An antibody aimed at this site had to deal with several kinds of chemistry at once. On the DUF5753 domain-containing protein from Nocardiopsaceae, helices carrying arginines and acidic residues lay beside loops that displayed a glutamine, a leucine and a tyrosine. Positive charge, negative charge and greasy surface all shared a small area.

The target sequence, possibly one domain of the protein: MELHDPRVTYLRDLQRALADRQLGSKLAQTMHRGELTPTLCCDPYLGQAAVRVEDDQFTFLGVTTARVRVSVTRPEECVNELIRQRAGRTIST

The starting antibody Fv: VH: EVQLQQSGPVLVKPGASVKISCKASGYTFTYYPMHWVRQSNGKSLEWIGRILPLVGMASYKHNFKDKASLTVDKSSSTAYMELHSLTSEDSAVYYCARASFDYWGQGTTLTVSS VL: QAVVTQESALTTSPGETVTLTCRSSTGFESPGQSVNWVQEKPDHLFTGLIAGTTKRVPGVPARFSGSLIGDKAALTITGAQTEDEAIYFCALWDDNLNVFGGGTKLTVL

Predicted complex (target, then binder):
Amino acid sequence: MELHDPRVTYLRDLQRALADRQLGSKLAQTMHRGELTPTLCCDPYLGQAAVRVEDDQFTFLGVTTARVRVSVTRPEECVNELIRQRAGRTIST
Amino acid sequence: EVQLQQSGPVLVKPGASVKISCKASGYTFTYYPMHWVRQSNGKSLEWIGRILPLVGMASYKHNFKDKASLTVDKSSSTAYMELHSLTSEDSAVYYCARASFDYWGQGTTLTVSS
Amino acid sequence: QAVVTQESALTTSPGETVTLTCRSSTGFESPGQSVNWVQEKPDHLFTGLIAGTTKRVPGVPARFSGSLIGDKAALTITGAQTEDEAIYFCALWDDNLNVFGGGTKLTVL
């Protein structure tokens, strides 16, 4: 009997939102704080951002801040933020 | 409301290069990839590639990577495709389309004739 | 790598329900995939119908719907109208590539 991890469900929702803009991602297990943790590894266009779920929020490392957080109920907003943070690393106008 | 307006038809000789424009309006240009597609005689569609305007990075279908160059001008919300070393086999109608192919430009007819 | 296959032609009558299908050699069950449906009318007029597999593009008539049925993506026209006579393409986005099907010519008689 397998238990479904709700973090995996939320990350698959984000993966669908990325795919709807034709941006790639892969769902993987990565070591985080000593534990294999579901992680969405995003498209190189997004700087290969690694997104995890903590406290019902998508979390990933921003340009100049420690962590960026977006509610798991707003995967489309998380896509916008991933794009925004990626652009912040390139100085363009 | 979303509109993609392409540049007009082009007639050139073999070996030339051309640059096709696609001006976007009615949405946040930088947050949506822009795709380029061509339709040749016989109604088939070929995906050429895409660009994410906010970062300016493009990727291409393998057979187009030496044929096409995608760029954007974020200040004018305009995407460009330059086509190189044209042959008669490149004669087609070329389209820009927003990601998910929900909105399309009107097409740009390219004729390569000797 | 994926091969996307559509019916070459279908015929229906006004008021009938018709379903166009789109099959991928790699299937449609990955959340990393997206299927889009596009209509081509005469003089190269392309309009998006369905984005993200099931989402109707704003302004598209409610008679158009997208779904997954078994191992296929489907575009269903409930109550076809004569102006629906067109060529319909599906596009599969998967693994950073877009692949178009060959298009289905729908005739409404």

All structures and binding effects described here were predicted by computation, and none was measured. Numbering runs sequentially along each chain, with antibody residues marked VH or VL and target residues left without a prefix. Each design was built on, and compared with, the best one so far, called the template.

## Design 1: VH 52 and VL 93

VH Leu52Phe + VL Trp93Phe ranked higher than the starting antibody. In CDR-H2, the leucine had only grazed Leu23 and Tyr45, whereas phenylalanine packed against both. In CDR-L3, the smaller ring kept the tryptophan's contacts with Gln22 and Leu23 and added Ala19.

Nearby, VL Ser34 gained a hydrogen bond to Asp20 and VL Lys55 a salt bridge to Glu76, while VH His35 lost its hydrogen bond to Gln22. Better hydrophobic packing may explain the gain, though neither replacement could be credited alone. Both entered the template.

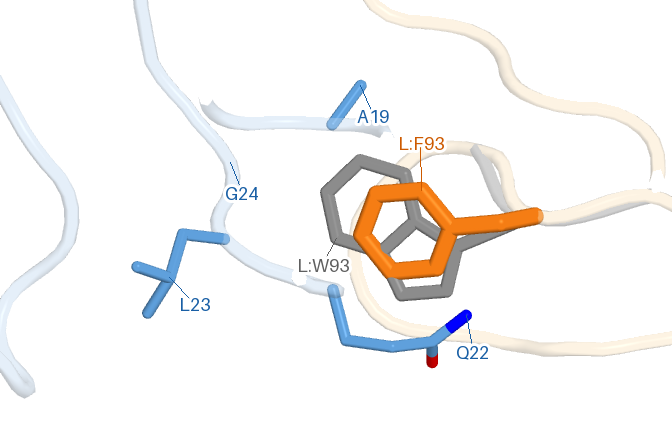
VL Trp93Phe, with the old side chain in gray, the new one in orange, and target residues Ala19, Gln22, Leu23 and Gly24 in blue. Each close-up shows one of several predicted models, with close polar atoms joined by dashes; the discussion ignores those that don't recur across predictions.

## Design 2: VH 101

With VH Phe101Val, predicted affinity fell sharply. This CDR-H3 phenylalanine had made only glancing contact with Gln22, yet the valine variant could not be placed on the target with confidence. So slight a contact does not explain the loss; the ring may have supported the loop or the pairing of VH with VL.

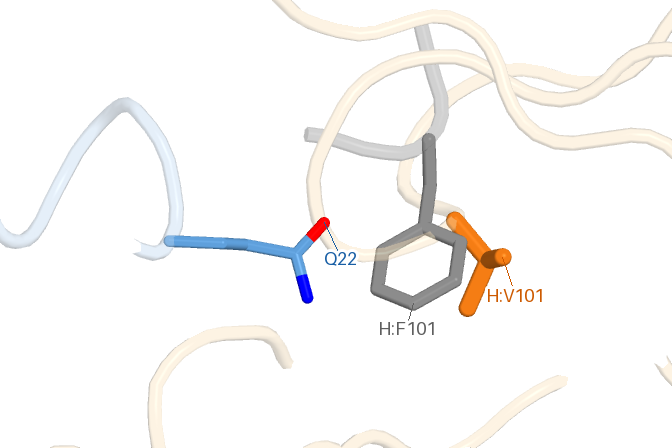
VH Phe101Val beside target Gln22.

## Design 3: VH 54 and VH 58

VH Leu54Ile + VH Ala58Asn ranked about level with the template, which was kept. In CDR-H2, the leucine had rested on Arg86 and Ala87, and isoleucine instead met Tyr45, Ala87 and Thr90. The alanine had brushed Tyr45, while asparagine found no steady partner. One set of packing contacts seemed to have been traded for a comparable one.

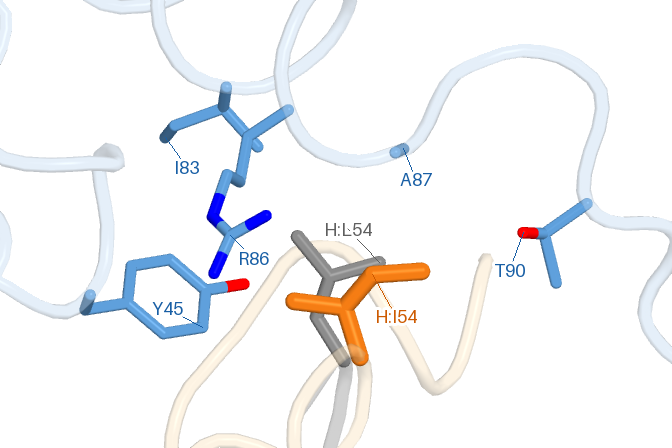
VH Leu54Ile with target Tyr45, Ile83, Arg86, Ala87 and Thr90.

## Design 4: VH 54

On its own, VH Leu54Ile left predicted affinity essentially unchanged. Isoleucine retained Arg86 and Ala87 and added Ile83, and VH Val55 reached Thr90. This helical patch apparently accepted either isomer, with no clear reward for the extra contacts. Leucine stayed.

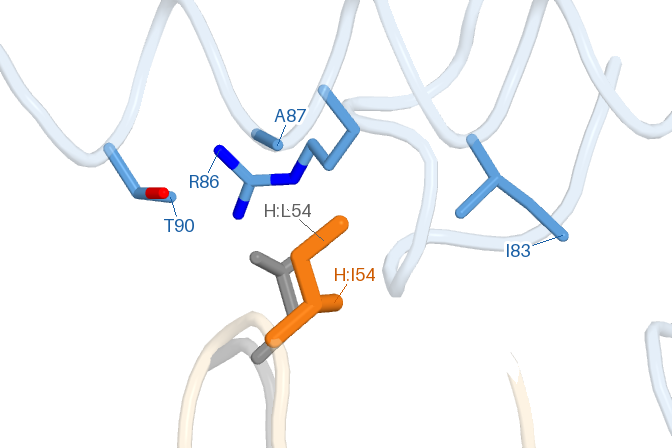
VH Leu54Ile beside target Ile83, Arg86, Ala87 and Thr90.

## Design 5: VH 52

VH Phe52Asn was predicted to weaken binding. Asparagine still touched Tyr45 but no longer reached Leu23, and packing by VH Tyr32, VH Pro33 and VH Met57 was lost too. The return of the hydrogen bond from VH His35 to Gln22 did not compensate. A small polar amide was probably poor cover for this hydrophobic surface.

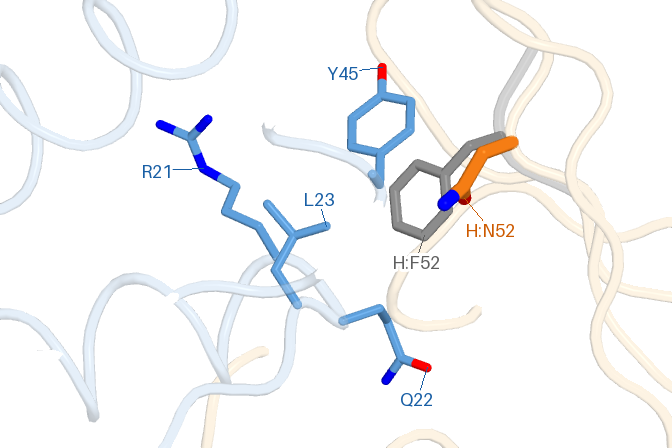
VH Phe52Asn with target Arg21, Gln22, Leu23 and Tyr45.

## Design 6: VH 100

The design carrying VH Ser100His ranked lower. Like the serine in this CDR-H3 position, histidine hydrogen-bonded to the backbone of Asp20, and it also leaned against Arg21. Those contacts give no obvious reason for the decline, although a ring may have been awkward to fit here.

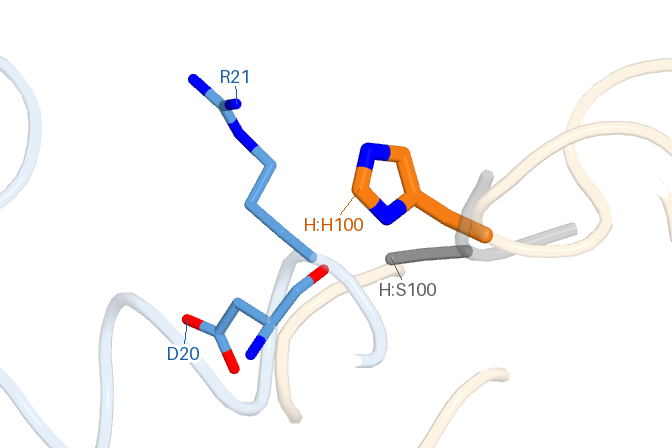
VH Ser100His next to target Asp20 and Arg21.

## Design 7: VL 34

Predicted affinity fell with VL Ser34Arg. The CDR-L1 serine had touched Ala19 and hydrogen-bonded to Asp20. Arginine kept the Ala19 contact and formed a salt bridge with Asp20, but its charge also ended up close to Arg16. Repulsion from that particular placement may have outweighed the new attraction.

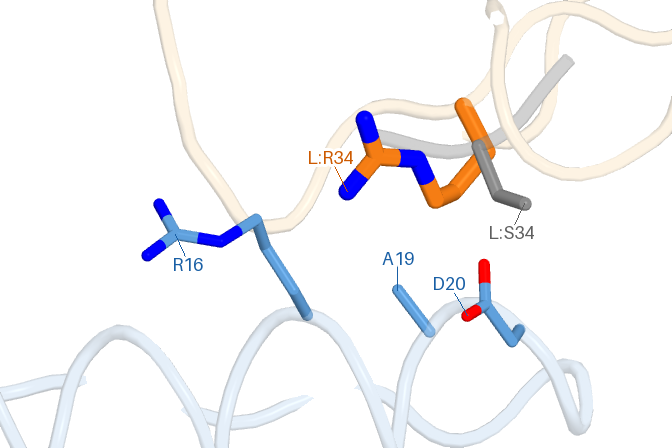
VL Ser34Arg among target Arg16, Ala19 and Asp20.

## Design 8: VH 100

VH Ser100Phe ranked lower than the template. Phenylalanine lay against Asp20 and Arg21 but could not make the serine's hydrogen bond, and VH Tyr32 lost contact with Arg21. Since histidine had kept that bond and still fared worse, bulk was the likelier shared problem.

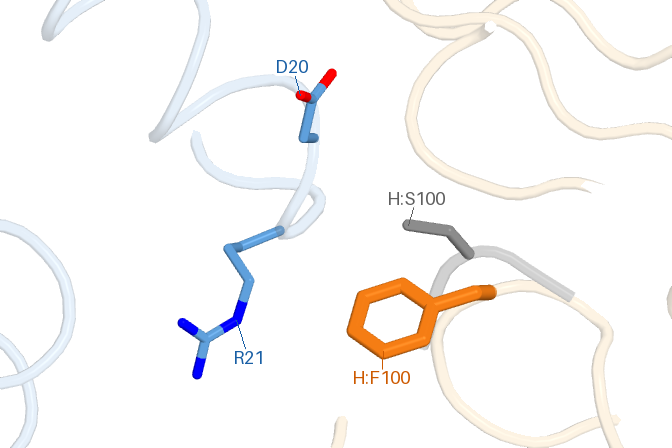
VH Ser100Phe next to target Asp20 and Arg21.

## Design 9: VH 33 and VL 96

Together, VH Pro33Lys + VL Asn96Thr were predicted to weaken binding. In CDR-H1, lysine preserved the proline's contact with Gln22 and added hydrogen bonds to the backbones of Arg21 and Gln22. In CDR-L3, asparagine had hydrogen-bonded to Asp43 and the Gly24 backbone, whereas threonine merely skimmed Asp43. The cost could have come from those lost bonds or from a positive charge near Arg21; the paired replacements left this unresolved.

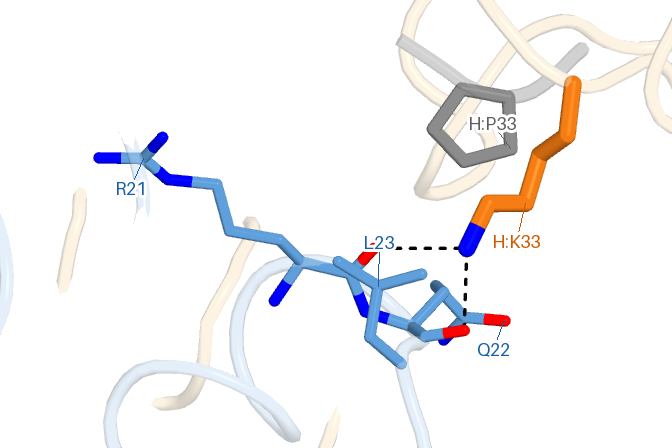
VH Pro33Lys with target Arg21, Gln22 and Leu23.

## Design 10: VL 52

After VL Gly52Ser, predicted affinity fell. The CDR-L2 glycine had scarcely met Asp20, while serine hydrogen-bonded to it and to the Arg16 backbone. However, VH Ser100 and VL Ser34 both lost their hydrogen bonds with Asp20. The added hydroxyl seemed to disturb a polar network that already served this aspartate.

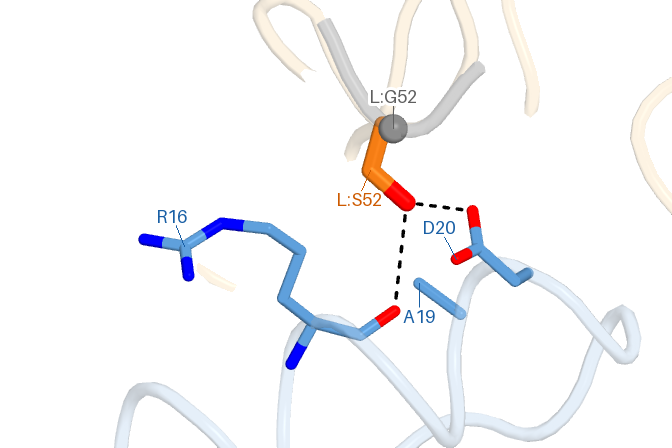
VL Gly52Ser near target Arg16, Ala19 and Asp20, with the old binder laid onto the new pose.

## Design 11: VH 52

VH Phe52Val ranked lower. As asparagine had done, valine held on to Tyr45 and gave up Leu23, while VH His35 regained its bond to Gln22. Hydrophobic character alone thus appeared insufficient: on this template, the side chain probably needed the reach to span Leu23 and Tyr45.

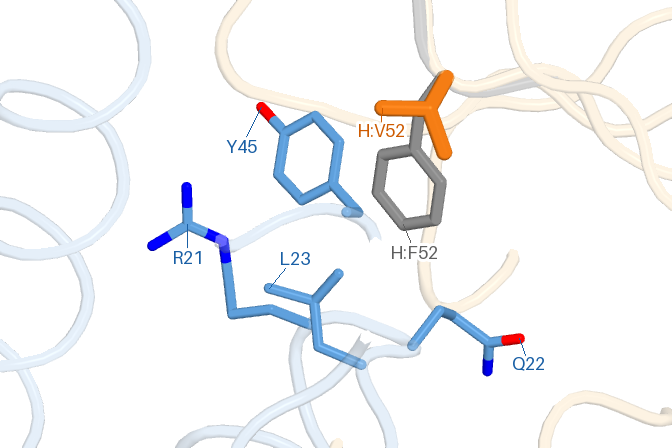
VH Phe52Val with target Arg21, Gln22, Leu23 and Tyr45.

## Design 12: VL 32

The replacement VL Gly32Asn was predicted to weaken binding. Glycine had made only faint contact with Gln15 and Ala19, whereas asparagine packed against Gln15 and hydrogen-bonded to the Ser25 backbone. These gains do not account for the result. One possibility is that CDR-L1 relied on a backbone shape that glycine adopts more easily.

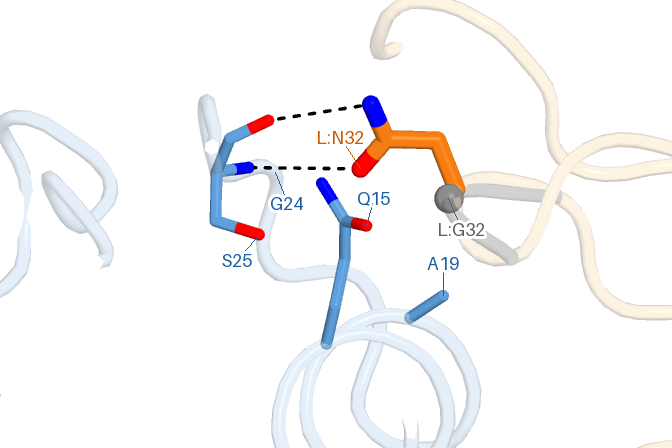
VL Gly32Asn with target Gln15, Ala19, Gly24 and Ser25.

## Design 13: VL 55

Predicted affinity fell when VL Lys55Arg was introduced. The CDR-L2 lysine had formed salt bridges with both Asp20 and Glu76, but arginine paired only with Asp20. VH Ser100 also lost its hydrogen bond, and gains elsewhere, including a bond from VH Tyr31 to Arg84, did not make up the difference. Lysine's compact charged tip may have fitted better between the acids.

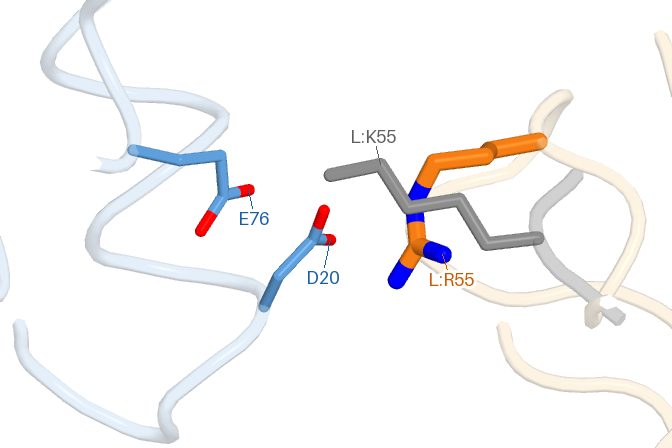
VL Lys55Arg with target Asp20 and Glu76.

## Design 14: VH 99

VH Ala99Asp was predicted to strengthen binding. The CDR-H3 alanine had done little beyond grazing Gln22, whereas aspartate formed a salt bridge with Arg21. Giving that arginine a negative partner likely drove the gain, which came even though VH Ser100 lost its hydrogen bond to the Asp20 backbone. The aspartate joined the template.

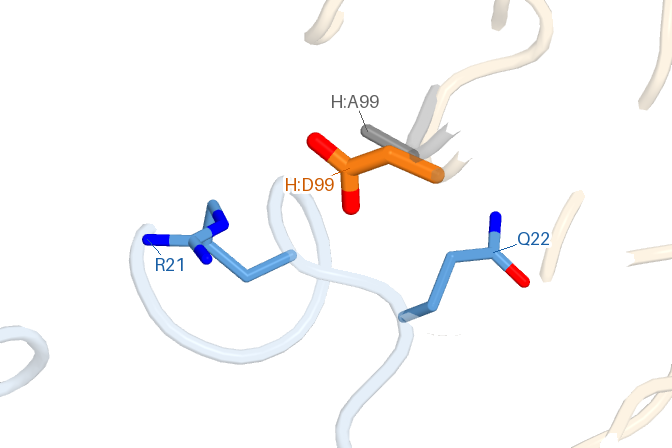
VH Ala99Asp beside target Arg21 and Gln22.

## Design 15: VH 33

With VH Pro33Phe, predicted affinity rose. Proline had packed only against Gln22, while phenylalanine covered Gln22, Leu23 and Tyr45. Its neighbours adjusted: VH Arg50 gained a hydrogen bond to Gln22 and contact with Tyr45, and VH Phe52 let go of Gln22 and Leu23. The new ring appeared to take over the job of covering Leu23, in a more favorable packing arrangement. This design became the template.

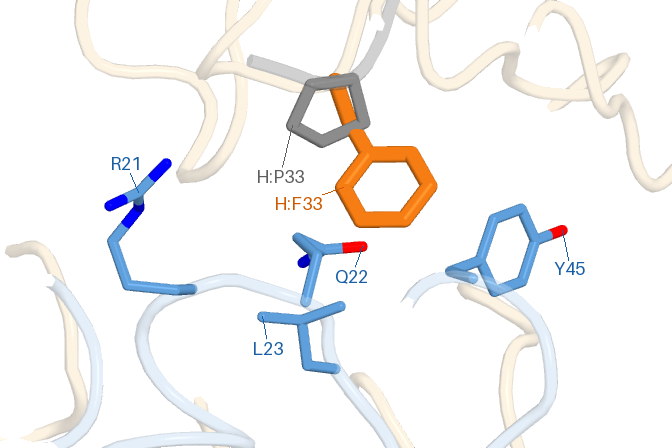
VH Pro33Phe with target Arg21, Gln22, Leu23 and Tyr45.

## Design 16: VL 96

VL Asn96Asp made no clear difference to the ranking and was not adopted. Aspartate, similar in shape to asparagine, preserved the hydrogen bond to the Gly24 backbone. Its negative charge sat near Asp43 without an evident net penalty, so the backbone bond may have mattered more than the charge.

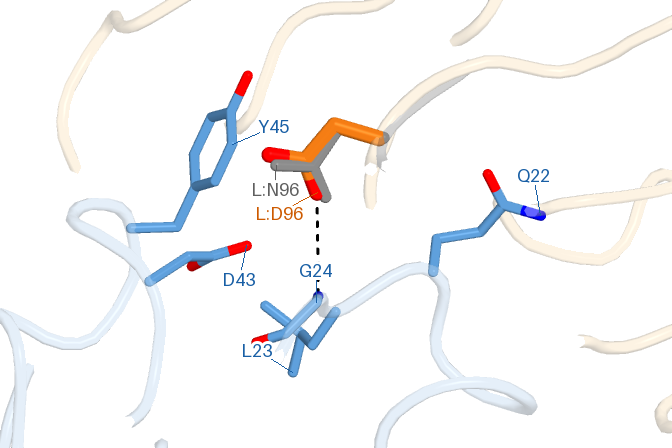
VL Asn96Asp with target Gln22, Leu23, Gly24, Asp43 and Tyr45.

## Design 17: VL 31

Predicted affinity held about steady with VL Pro31Ile. The CDR-L1 proline had lain against Arg12 and Arg16, with a backbone-to-backbone hydrogen bond to the latter. Isoleucine contacted Arg12 and Gln15 instead, suggesting that this stretch of helix allowed more than one arrangement. The template kept its proline.

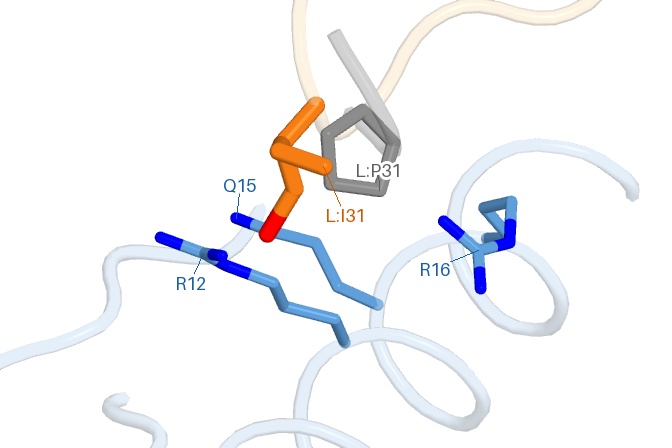
VL Pro31Ile beside target Arg12, Gln15 and Arg16.

## Design 18: VL 34

VL Ser34Lys ranked about the same as the template, so serine remained. Lysine exchanged the hydrogen bond to Asp20 for a salt bridge and packed along Arg16, Ala19 and Asp20, while VL Pro31 lost its backbone bond to Arg16. Gains and losses plausibly cancelled. Lysine did not show arginine's close approach of like charges, which may explain its milder effect, although the two were tried on different templates.

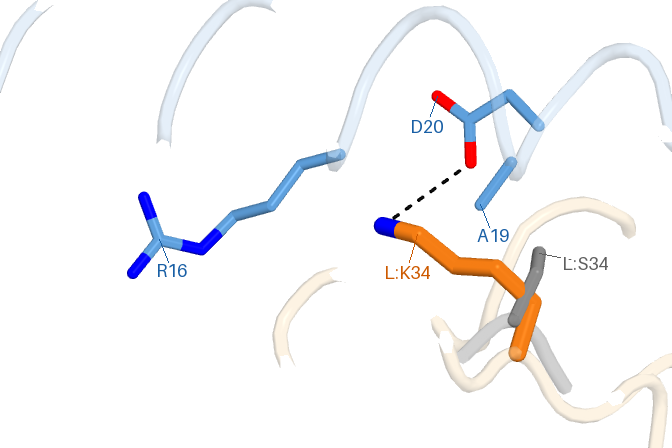
VL Ser34Lys among target Arg16, Ala19 and Asp20.

## What the predictions favored

Design 15 was the best overall and ranked far higher than the starting antibody, with a confidently predicted interface. It carried VH Pro33Phe + VH Leu52Phe + VH Ala99Asp + VL Trp93Phe.

Its sequence: VH: EVQLQQSGPVLVKPGASVKISCKASGYTFTYYFMHWVRQSNGKSLEWIGRIFPLVGMASYKHNFKDKASLTVDKSSSTAYMELHSLTSEDSAVYYCARDSFDYWGQGTTLTVSS VL: QAVVTQESALTTSPGETVTLTCRSSTGFESPGQSVNWVQEKPDHLFTGLIAGTTKRVPGVPARFSGSLIGDKAALTITGAQTEDEAIYFCALFDDNLNVFGGGTKLTVL

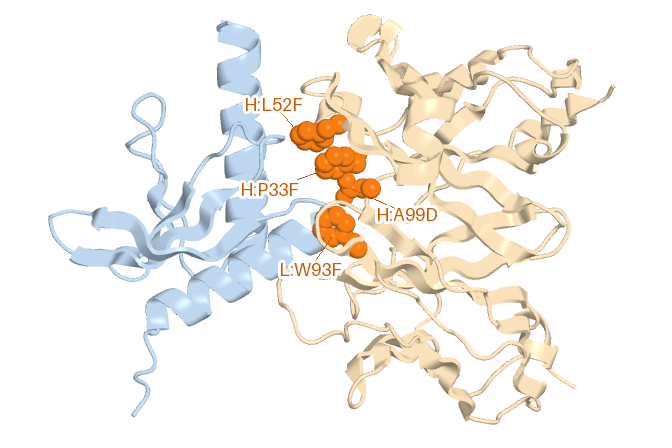
The whole final complex, with the target in pale blue, the binder in pale orange and the side chains that differ from the start as orange spheres.

The predictions favored aromatic cover over Gln22, Leu23 and Tyr45, shared among VH Phe33, VH Phe52 and VL Phe93, though the last was never tested alone. VH Arg50 and VL Asn98 supplied hydrogen bonds to Gln22, and VH Ser59 did so for Tyr45. Nearby, either asparagine or aspartate at VL 96 could engage the Gly24 backbone, and either leucine or isoleucine at VH 54 suited the helix around Ala87.

Charge was favored where it met a well-placed partner: aspartate at VH 99 for Arg21, and lysine at VL 55 for Asp20 and Glu76. At VL 34, where Arg16 flanked Asp20, a neutral serine was enough.

The predictions argued against smaller side chains in place of phenylalanine at VH 52 and especially VH 101, rings at VH 100, and arginine at VL 34 or VL 55. They also favored keeping glycine at VL 32 and VL 52, where polar replacements made new hydrogen bonds and still lowered predicted affinity.